# Mutating a nanobody against a DUF1801 domain-containing protein

The target was a DUF1801 domain-containing protein from Roseateles sp. DAIF2: MKMVLTNATTPDEYIAWHAGGSWQRRYAEALRAVVGEAAPQLHERLRWGHLVYCRDREAKSPVLLIRIEPQRLLFGFWRGQRLRDIEPRLRPGGKYEMATLELREDTPLARETALRMVAGAAGLAN

The starting nanobody, numbered sequentially along its chain, was: QVQLQESGGGLVQAGGSLRLSCAASGRTSSIYAMGWFRQAPGKEREFVATIIWSSGTTYYTDSVKGRFTISRDNAKNTVYLQMNSLKPDDTAVYYCAALNADYVYPGSPKHYNYWGQGTQVTVSS

Computed backbone of the complex, before any changes:
């Protein structure tokens, strides 16, 4: 599975690249809005084929990511294992205490839960 | 307990327009979003458009973007779907639906709690 190869150089171009009929684009846009509401201090960057939200402009202190894939959308958190009391569906994996929520079109995600996850992630130390 | 009543369906020639209405009654204070879904013969019910009640934020399936406009009248608890430049592929039963939970993405029909009876839209070529 190819994670993402894209000509996009900005978050807006990344989302537009997936514009053709994709529920992942619409869900990703909704998640972008949640992040902007809950943690406006984070810097949105395009890195490694997905949207990364970082404490710094150079993306050296990443907090969370949104990745659009052909059949799913990933909502991942660098310290996501610490957020599992907010969202038990976060699956641990990878380095840095990462945990990821896999989203499909039918996956319910309460807006209040998403806001709490993002705000919690932004408040956690590296 | 929310009841939904659609109106405005009918037969129209390709390129024409229709305006669908959906009035909500009952326990309407619980409504977070209202939207339109459609089902063509032999196909699954699919997302068309949704509007978040509090913010007015809208979502559209790509095949209707630029042609359909969802809007609301909060005082009347009514949602509208203005359907322009209709194509034969738009032929379907259109269902109004209401969601009583604040979800990040309101485009899945499985999340919707209340449904209207549907109104037929037929676009002839």
């Amino acid at each position: 599975m190819k994670m993402v190869l894209t000509n996009a150089t900005t978050p807006d171009e990344y989302i537009a690249w997936h514009a053709g009929g994709s529920w992942q684009r619409r869900y990703a846009e909704a998640l972008r809005a949640v992040v902007g509401e809950a943690a406006p201090q984070l810097h949105e960057r395009l890195r490694w084929g997905h949207l990364v939200y970082c404490r710094d402009r150079e993306a050296k202190s990443p907090v969370l990511l949104i990745r659009i894939e052909p059949q799913r959308l990933l909502f991942g958190f660098w310290r996501g294992q610490r957020l599992r009391d907010i969202e038990p569906r976060l699956r641990p994996g990878g380095k840095y205490e990462m945990a990821t929520l896999e989203l499909r079109e039918d996956t319910p995600l309460a807006r209040e839960t998403a806001l709490r996850m993002v705000a919690g992630a932004a408040g956690l130390a590296n | 307990q929310v009841q939904l009543q659609e109106s405005g369906g009918g037969l129209v020639q390709a390129g024409g327009s229709l305006r669908l209405s959906c009035a909500a009654s009952g326990r309407t204070s619980s409504i977070y979003a209202m939207g339109w879904f459609r089902q063509a013969p032999g196909k699954e019910r699919e997302f068309v458009a949704t509007i978040i009640w509090s913010s007015g934020t809208t979502y559209y399936t790509d095949s209707v973007k630029g042609r359909f406009t969802i809007s609301r009248d909060n005082a009347k608890n009514t949602v509208y779907l203005q359907m322009n430049s209709l194509k034969p592929d738009d032929t379907a039963v259109y269902y109004c639906a209401a969601l009583n939970a604040d979800y990040v993405y309101p485009g899945s029909p499985k999340h919707y709690n209340y449904w209207g009876q549907g109104t037929q839209v037929t676009v002839s070529s």

All structures and binding effects here were computed, and only experiments could confirm them.

Trial 1. For binding to the target, Y32F, D102P and S108R together were predicted to be highly detrimental. In the starting design, our first baseline, Tyr32 in CDR1 only grazed the target's Arg111. In CDR3, Asp102 lay against that arginine and made a backbone-to-backbone hydrogen bond with it, while Ser108 rested on the target's Asp106. The variant could not be placed reliably on the target. Proline lacks an amide hydrogen and restricts the backbone, so it may have disturbed the pairing, but we could not separate its effect from the others.

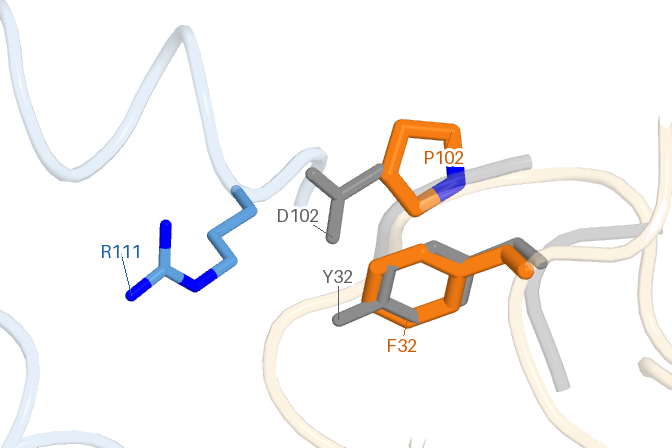
D102P and Y32F near the target's Arg111, with old side chains in gray, new ones in orange and target residues in blue. The close-ups each come from a single predicted structure, whose polar contacts are dashed; only those that persist from model to model count as bonds in the text.

Trial 2. Relative to the baseline, Y59D was predicted to bind better. Tyr59, in CDR2, had made only glancing contact with the target's Arg26 and Ala30. The aspartate settled against Arg26 and formed a salt bridge with it. The likely explanation was that a ring contributing little had given way to a negative charge beside a positive one. This variant became the baseline.

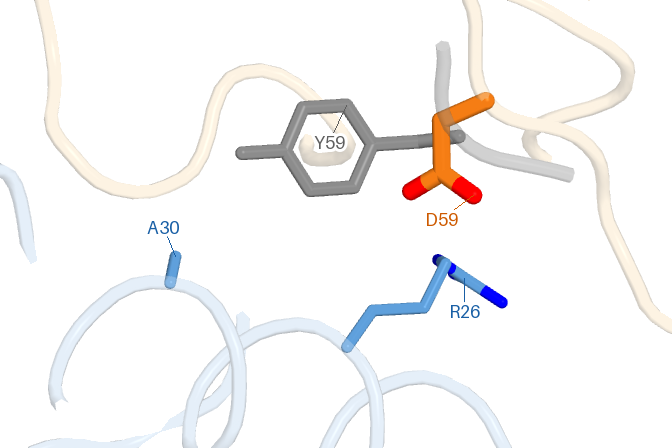
Y59D with the target's Arg26 and Ala30.

Trial 3. For the S108D variant, the predicted affinity declined. The binder's Ser108 had rested on the target's Asp106. Aspartate kept that contact and also touched the target's Glu105, bringing like charges close together. An acid had suited the neighborhood of Arg26, but this part of the target was itself acidic, and repulsion probably contributed to the loss. We kept the serine.

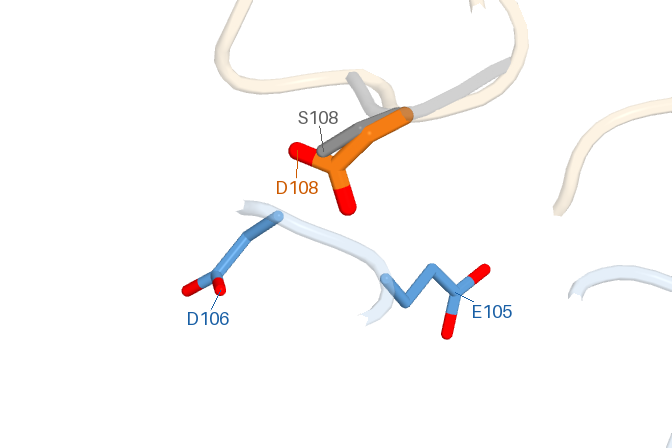
S108D with the target's Glu105 and Asp106.

Trial 4. In this binder, V104I did not appreciably alter predicted binding. Val104, in CDR3, sat in a largely hydrophobic pocket formed by the target's Tyr27, Ala30, Leu31, Val34, Leu109 and Arg111, and its backbone was hydrogen-bonded to that of Leu109. Isoleucine preserved all of this, and nearby the binder's Asp102 gained a salt bridge with the target's Arg111. The pocket apparently had room for one more carbon, but there was no net benefit, and valine stayed.

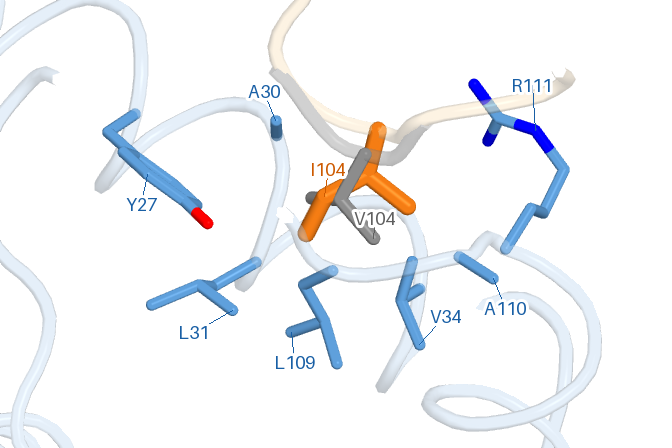
V104I among the target's Tyr27, Ala30, Leu31, Val34, Leu109, Ala110 and Arg111.

Trial 5. The combination of Y105M, K110Y and H111K was expected to weaken the complex severely. All three sites were in CDR3. The binder's Tyr105 had lain against the target's Trp23, Arg26 and Tyr27, with a hydrogen bond to Arg26. Its Lys110 had formed a salt bridge with the target's Asp106, and its His111 had touched the target's Asp106 and Pro108. No dependable pose emerged for the variant. Giving up the tyrosine's ring and the lysine's charge at once could have been costly, though no single mutation could be blamed. The baseline stood.

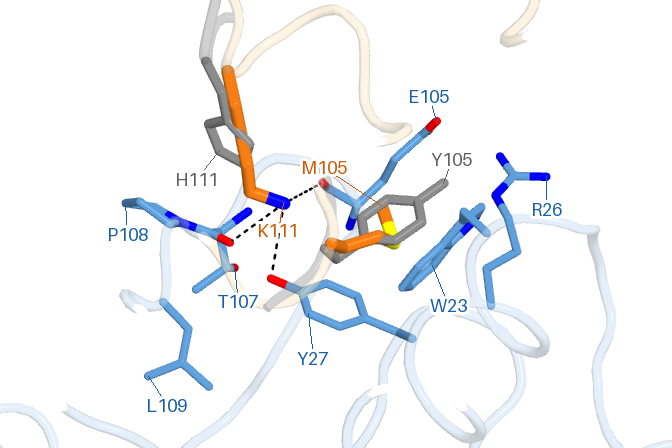
Y105M and H111K, with target residues including Trp23, Arg26, Tyr27 and Pro108.

Trial 6. With D102Y, Y103Q and S108K, the binder was predicted to hold the target far less strongly. Tyr103, in CDR3, had covered the target's Pro108, Leu109 and Ala110, a nonpolar stretch that a polar glutamine might suit poorly. The other mutations put larger side chains where Asp102 had met the target's Arg111 and where Ser108 had met its Asp106. Lysine beside an acidic patch might seem attractive, but the variant had no trustworthy pose in which to check that pairing. We carried none of these forward.

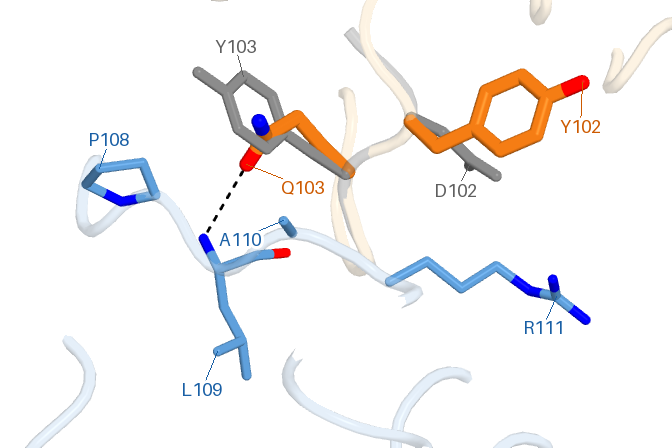
Y103Q and D102Y with the target's Pro108, Leu109, Ala110 and Arg111.

Trial 7. For target binding, Y105K was predicted to be strongly detrimental. Here the binder's Tyr105 changed alone, and that was enough to leave the complex without a credible pose. Lysine offered no aromatic face for the target's Trp23 and Tyr27, and it would have brought a positive charge toward Arg26, the tyrosine's hydrogen-bond partner. Together with trial 5, this suggested that a long, flexible side chain was a poor substitute for the ring. Tyrosine stayed.

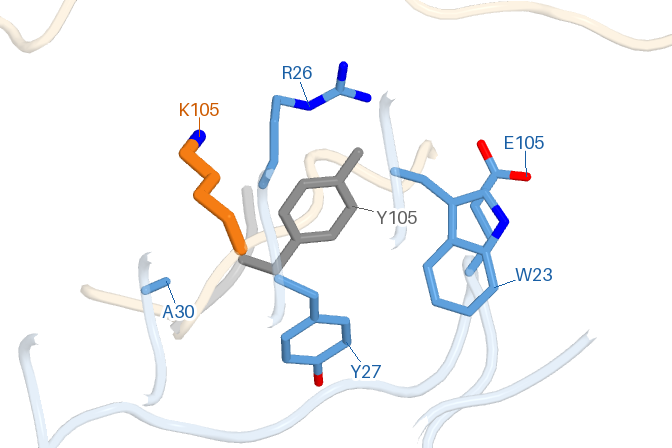
Y105K with the target's Trp23, Arg26, Tyr27, Ala30 and Glu105.

Trial 8. Compared with the baseline, the variant carrying Y103M, V104Y and K110H was predicted to bind much worse. Its position on the target was uncertain, so we had only the old contacts to reason from. Tyrosine may have been too large for the pocket that held the binder's Val104. Histidine, usually uncharged, would be a weak replacement for Lys110 in the salt bridge with the target's Asp106. Methionine's effect beside the target's Pro108 could not be judged in this company, and the baseline remained.

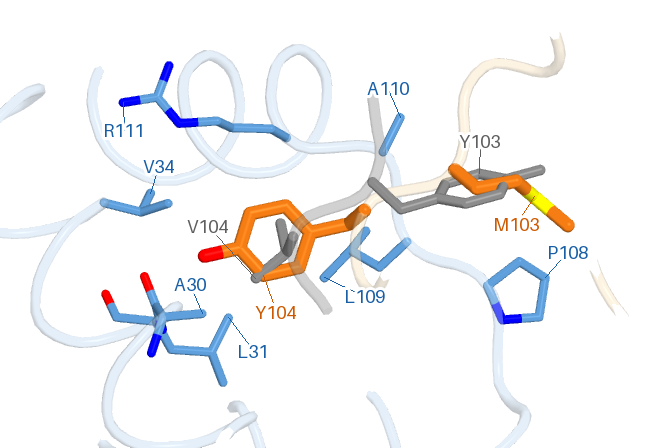
V104Y and Y103M, with target residues including Leu31, Val34, Pro108 and Leu109.

Trial 9. For the variant with Y103W, V104D and H111K, the computed affinity fell sharply, and again no convincing pose was found. In place of the binder's Val104, aspartate would have put a charge among the target's Leu31, Val34 and Leu109, where shedding its water would be expensive. That was a plausible cause, but the larger ring at binder position 103 and the lysine at 111, both at sites that had touched the target's Pro108, could also have contributed. We set the variant aside.

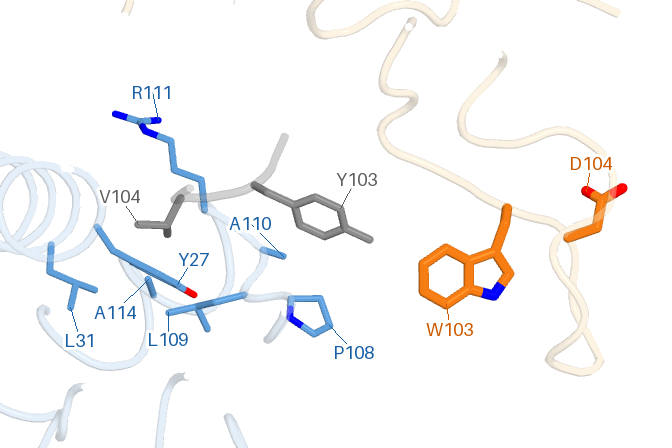
V104D and Y103W, laid onto the baseline's pose, with target residues including Tyr27, Leu31, Pro108 and Leu109.

Trial 10. In this binder, D102Y, Y103D and S108R greatly reduced predicted binding. The same positions had changed in trial 6, and this variant likewise lacked a reliable pose. Both replaced Asp102 with a ring beside the target's Arg111, gave Ser108 a long basic replacement, and put a polar group where Tyr103 had covered the target's Pro108 to Ala110. With so much in common, the two trials could not tell us which change mattered most. The baseline was unchanged.

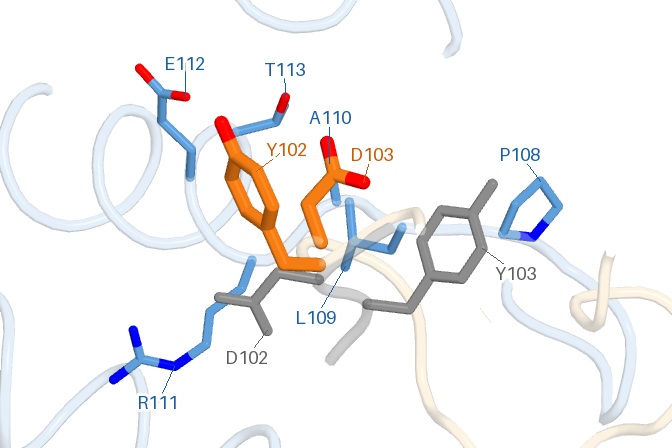
Y103D and D102Y, laid onto the baseline's pose, with target residues including Pro108, Leu109, Ala110 and Arg111.

Trial 11. V104W was expected to weaken the complex drastically. This mutation alone left the binder with no well-defined placement. Tryptophan is hydrophobic, but it was probably too bulky for the space between the target's Ala30, Val34 and Leu109, and crowding there could also have broken the backbone hydrogen bond to Leu109. A size limit would fit both the tolerance of isoleucine and the poor showing of the tyrosine-containing variant. Valine was retained.

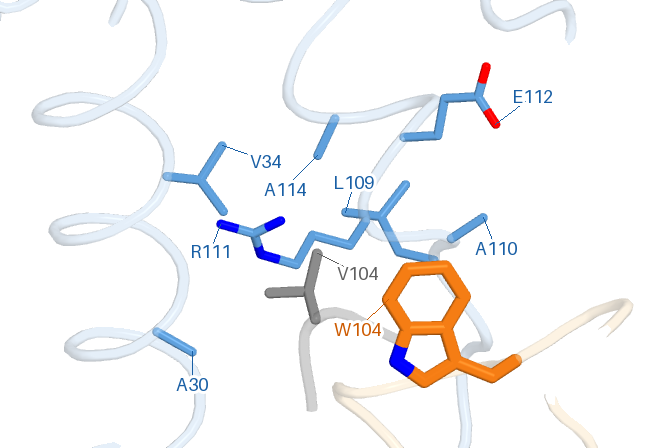
V104W, laid onto the baseline's pose, with target residues including Ala30, Val34, Leu109 and Arg111.

Trial 12. With S108N, the binder was predicted to hold the target less strongly. Asparagine kept the serine's contact with the target's Asp106 and added a hydrogen bond to the backbone of its Glu105. Meanwhile, the binder's Lys110 lost its packing against Asp106. Since asparagine is neutral, repulsion could not explain every loss at this position. A side chain larger than serine may simply have unsettled its neighbors, so the baseline kept Ser108.

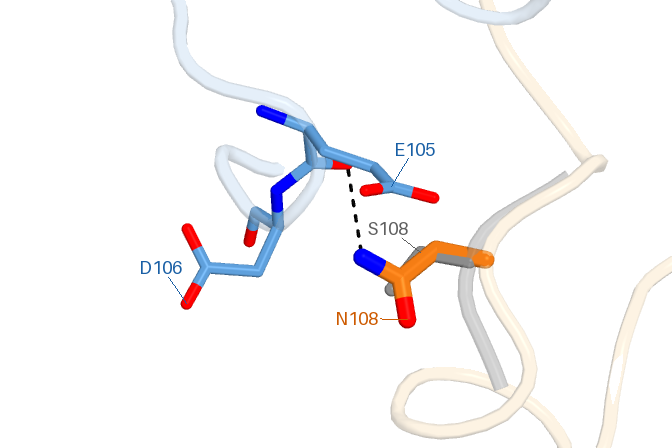
S108N with the target's Glu105 and Asp106.

Trial 13. For binding to the target, Y103L was predicted to be beneficial. The binder's tyrosine had lain firmly against the target's Pro108, Leu109 and Ala110, whereas leucine only brushed those residues and Arg111. The contacts did not explain the gain, although a compact nonpolar side chain was a reasonable match for that surface. Every earlier substitution here had come with other mutations, so this was the first direct test of the position. Leu103 joined Asp59 in the new baseline.

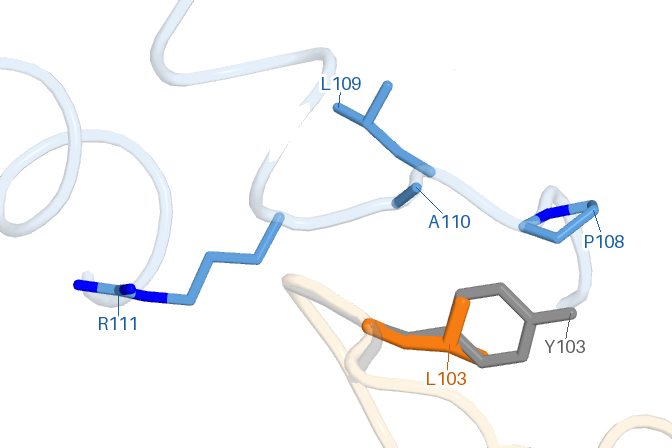
Y103L with the target's Pro108, Leu109, Ala110 and Arg111.

Trial 14. Relative to this baseline, S108D was predicted to bind far worse. The binder's Ser108 now touched both Glu105 and Asp106 of the target, and with aspartate there, no reliable pose remained. The loss was larger than in trial 3, for reasons the contacts did not settle. Both results fitted a site that disfavored added bulk and negative charge, and serine stayed.

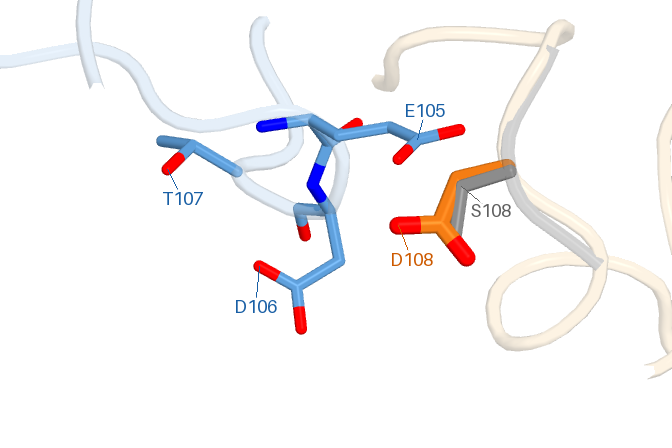
S108D, laid onto the baseline's pose, with the target's Glu105, Asp106 and Thr107.

Trial 15. For the variant with S29F, P106V and H111L, the predicted affinity improved. Neither binder position 29, in CDR1, nor 106, in CDR3, made steady contact with the target before or after. In the baseline, the binder's His111 had touched the target's Asp106 and Pro108 and hydrogen-bonded to the Asp106 backbone. Leucine kept the packing without that bond. Elsewhere, the binder's Leu103 settled onto the target's Pro108, while its Tyr105 lost contact with Trp23. Better nonpolar packing around the proline may have helped, as might a change in the shape of CDR3, but no mutation could be credited individually. All three were kept.

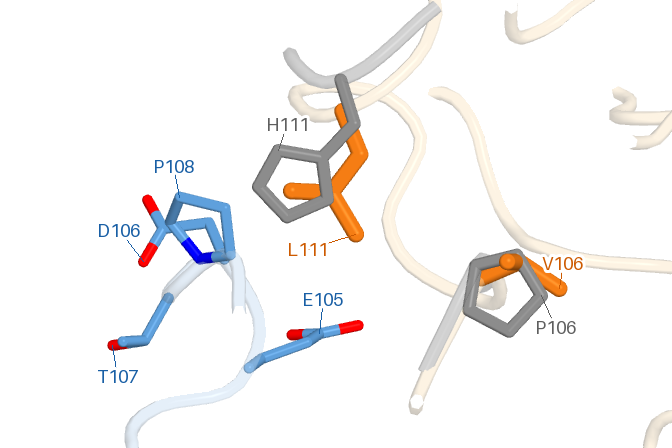
H111L and P106V with the target's Glu105, Asp106, Thr107 and Pro108.

That variant was the best overall, combining S29F, Y59D, Y103L, P106V and H111L. It had a confidently modelled interface and was predicted to bind far better than the starting nanobody.

Its sequence was: QVQLQESGGGLVQAGGSLRLSCAASGRTFSIYAMGWFRQAPGKEREFVATIIWSSGTTDYTDSVKGRFTISRDNAKNTVYLQMNSLKPDDTAVYYCAALNADLVYVGSPKLYNYWGQGTQVTVSS

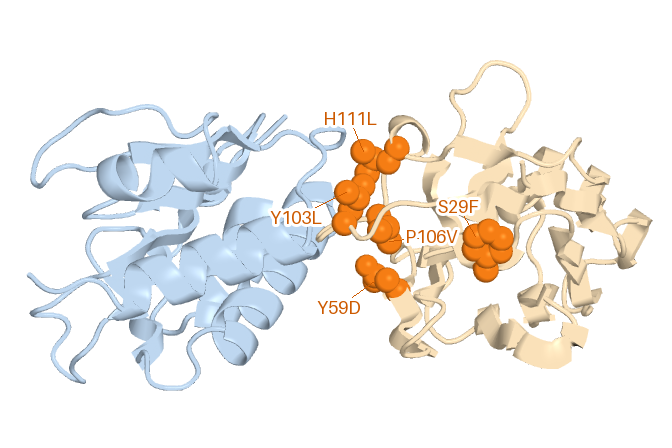
The whole final complex, with the target in pale blue, the binder in pale orange and side chains that differ from the start as orange spheres.

What, then, did this target want? The predictions favored an interface carried mainly by CDR3, with a small branched hydrophobic residue, valine or isoleucine, at binder position 104. That residue filled the pocket around the target's Leu31 and Val34, while backbone hydrogen bonds joined it to the target's Leu109 and joined the binder's Asp102 to Arg111. They favored tyrosine at binder position 105, against the target's Arg26 and Tyr27. The framework's Phe47 also rested on Arg26, and aspartate was preferred at binder position 59 beside it, although its salt bridge was absent from the final model.

Along the target's loop, the predictions favored leucine at binder position 103 next to Pro108, and accepted another at 111. The best design kept a small serine at binder position 108 and a positive Lys110 facing the target's Asp106. The binder changes to avoid were bulk at 104, lysine at 105, and aspartate or asparagine at 108. A charge at 104, polar residues at 103 and replacements for Asp102 also looked risky, though they were tested only in combination.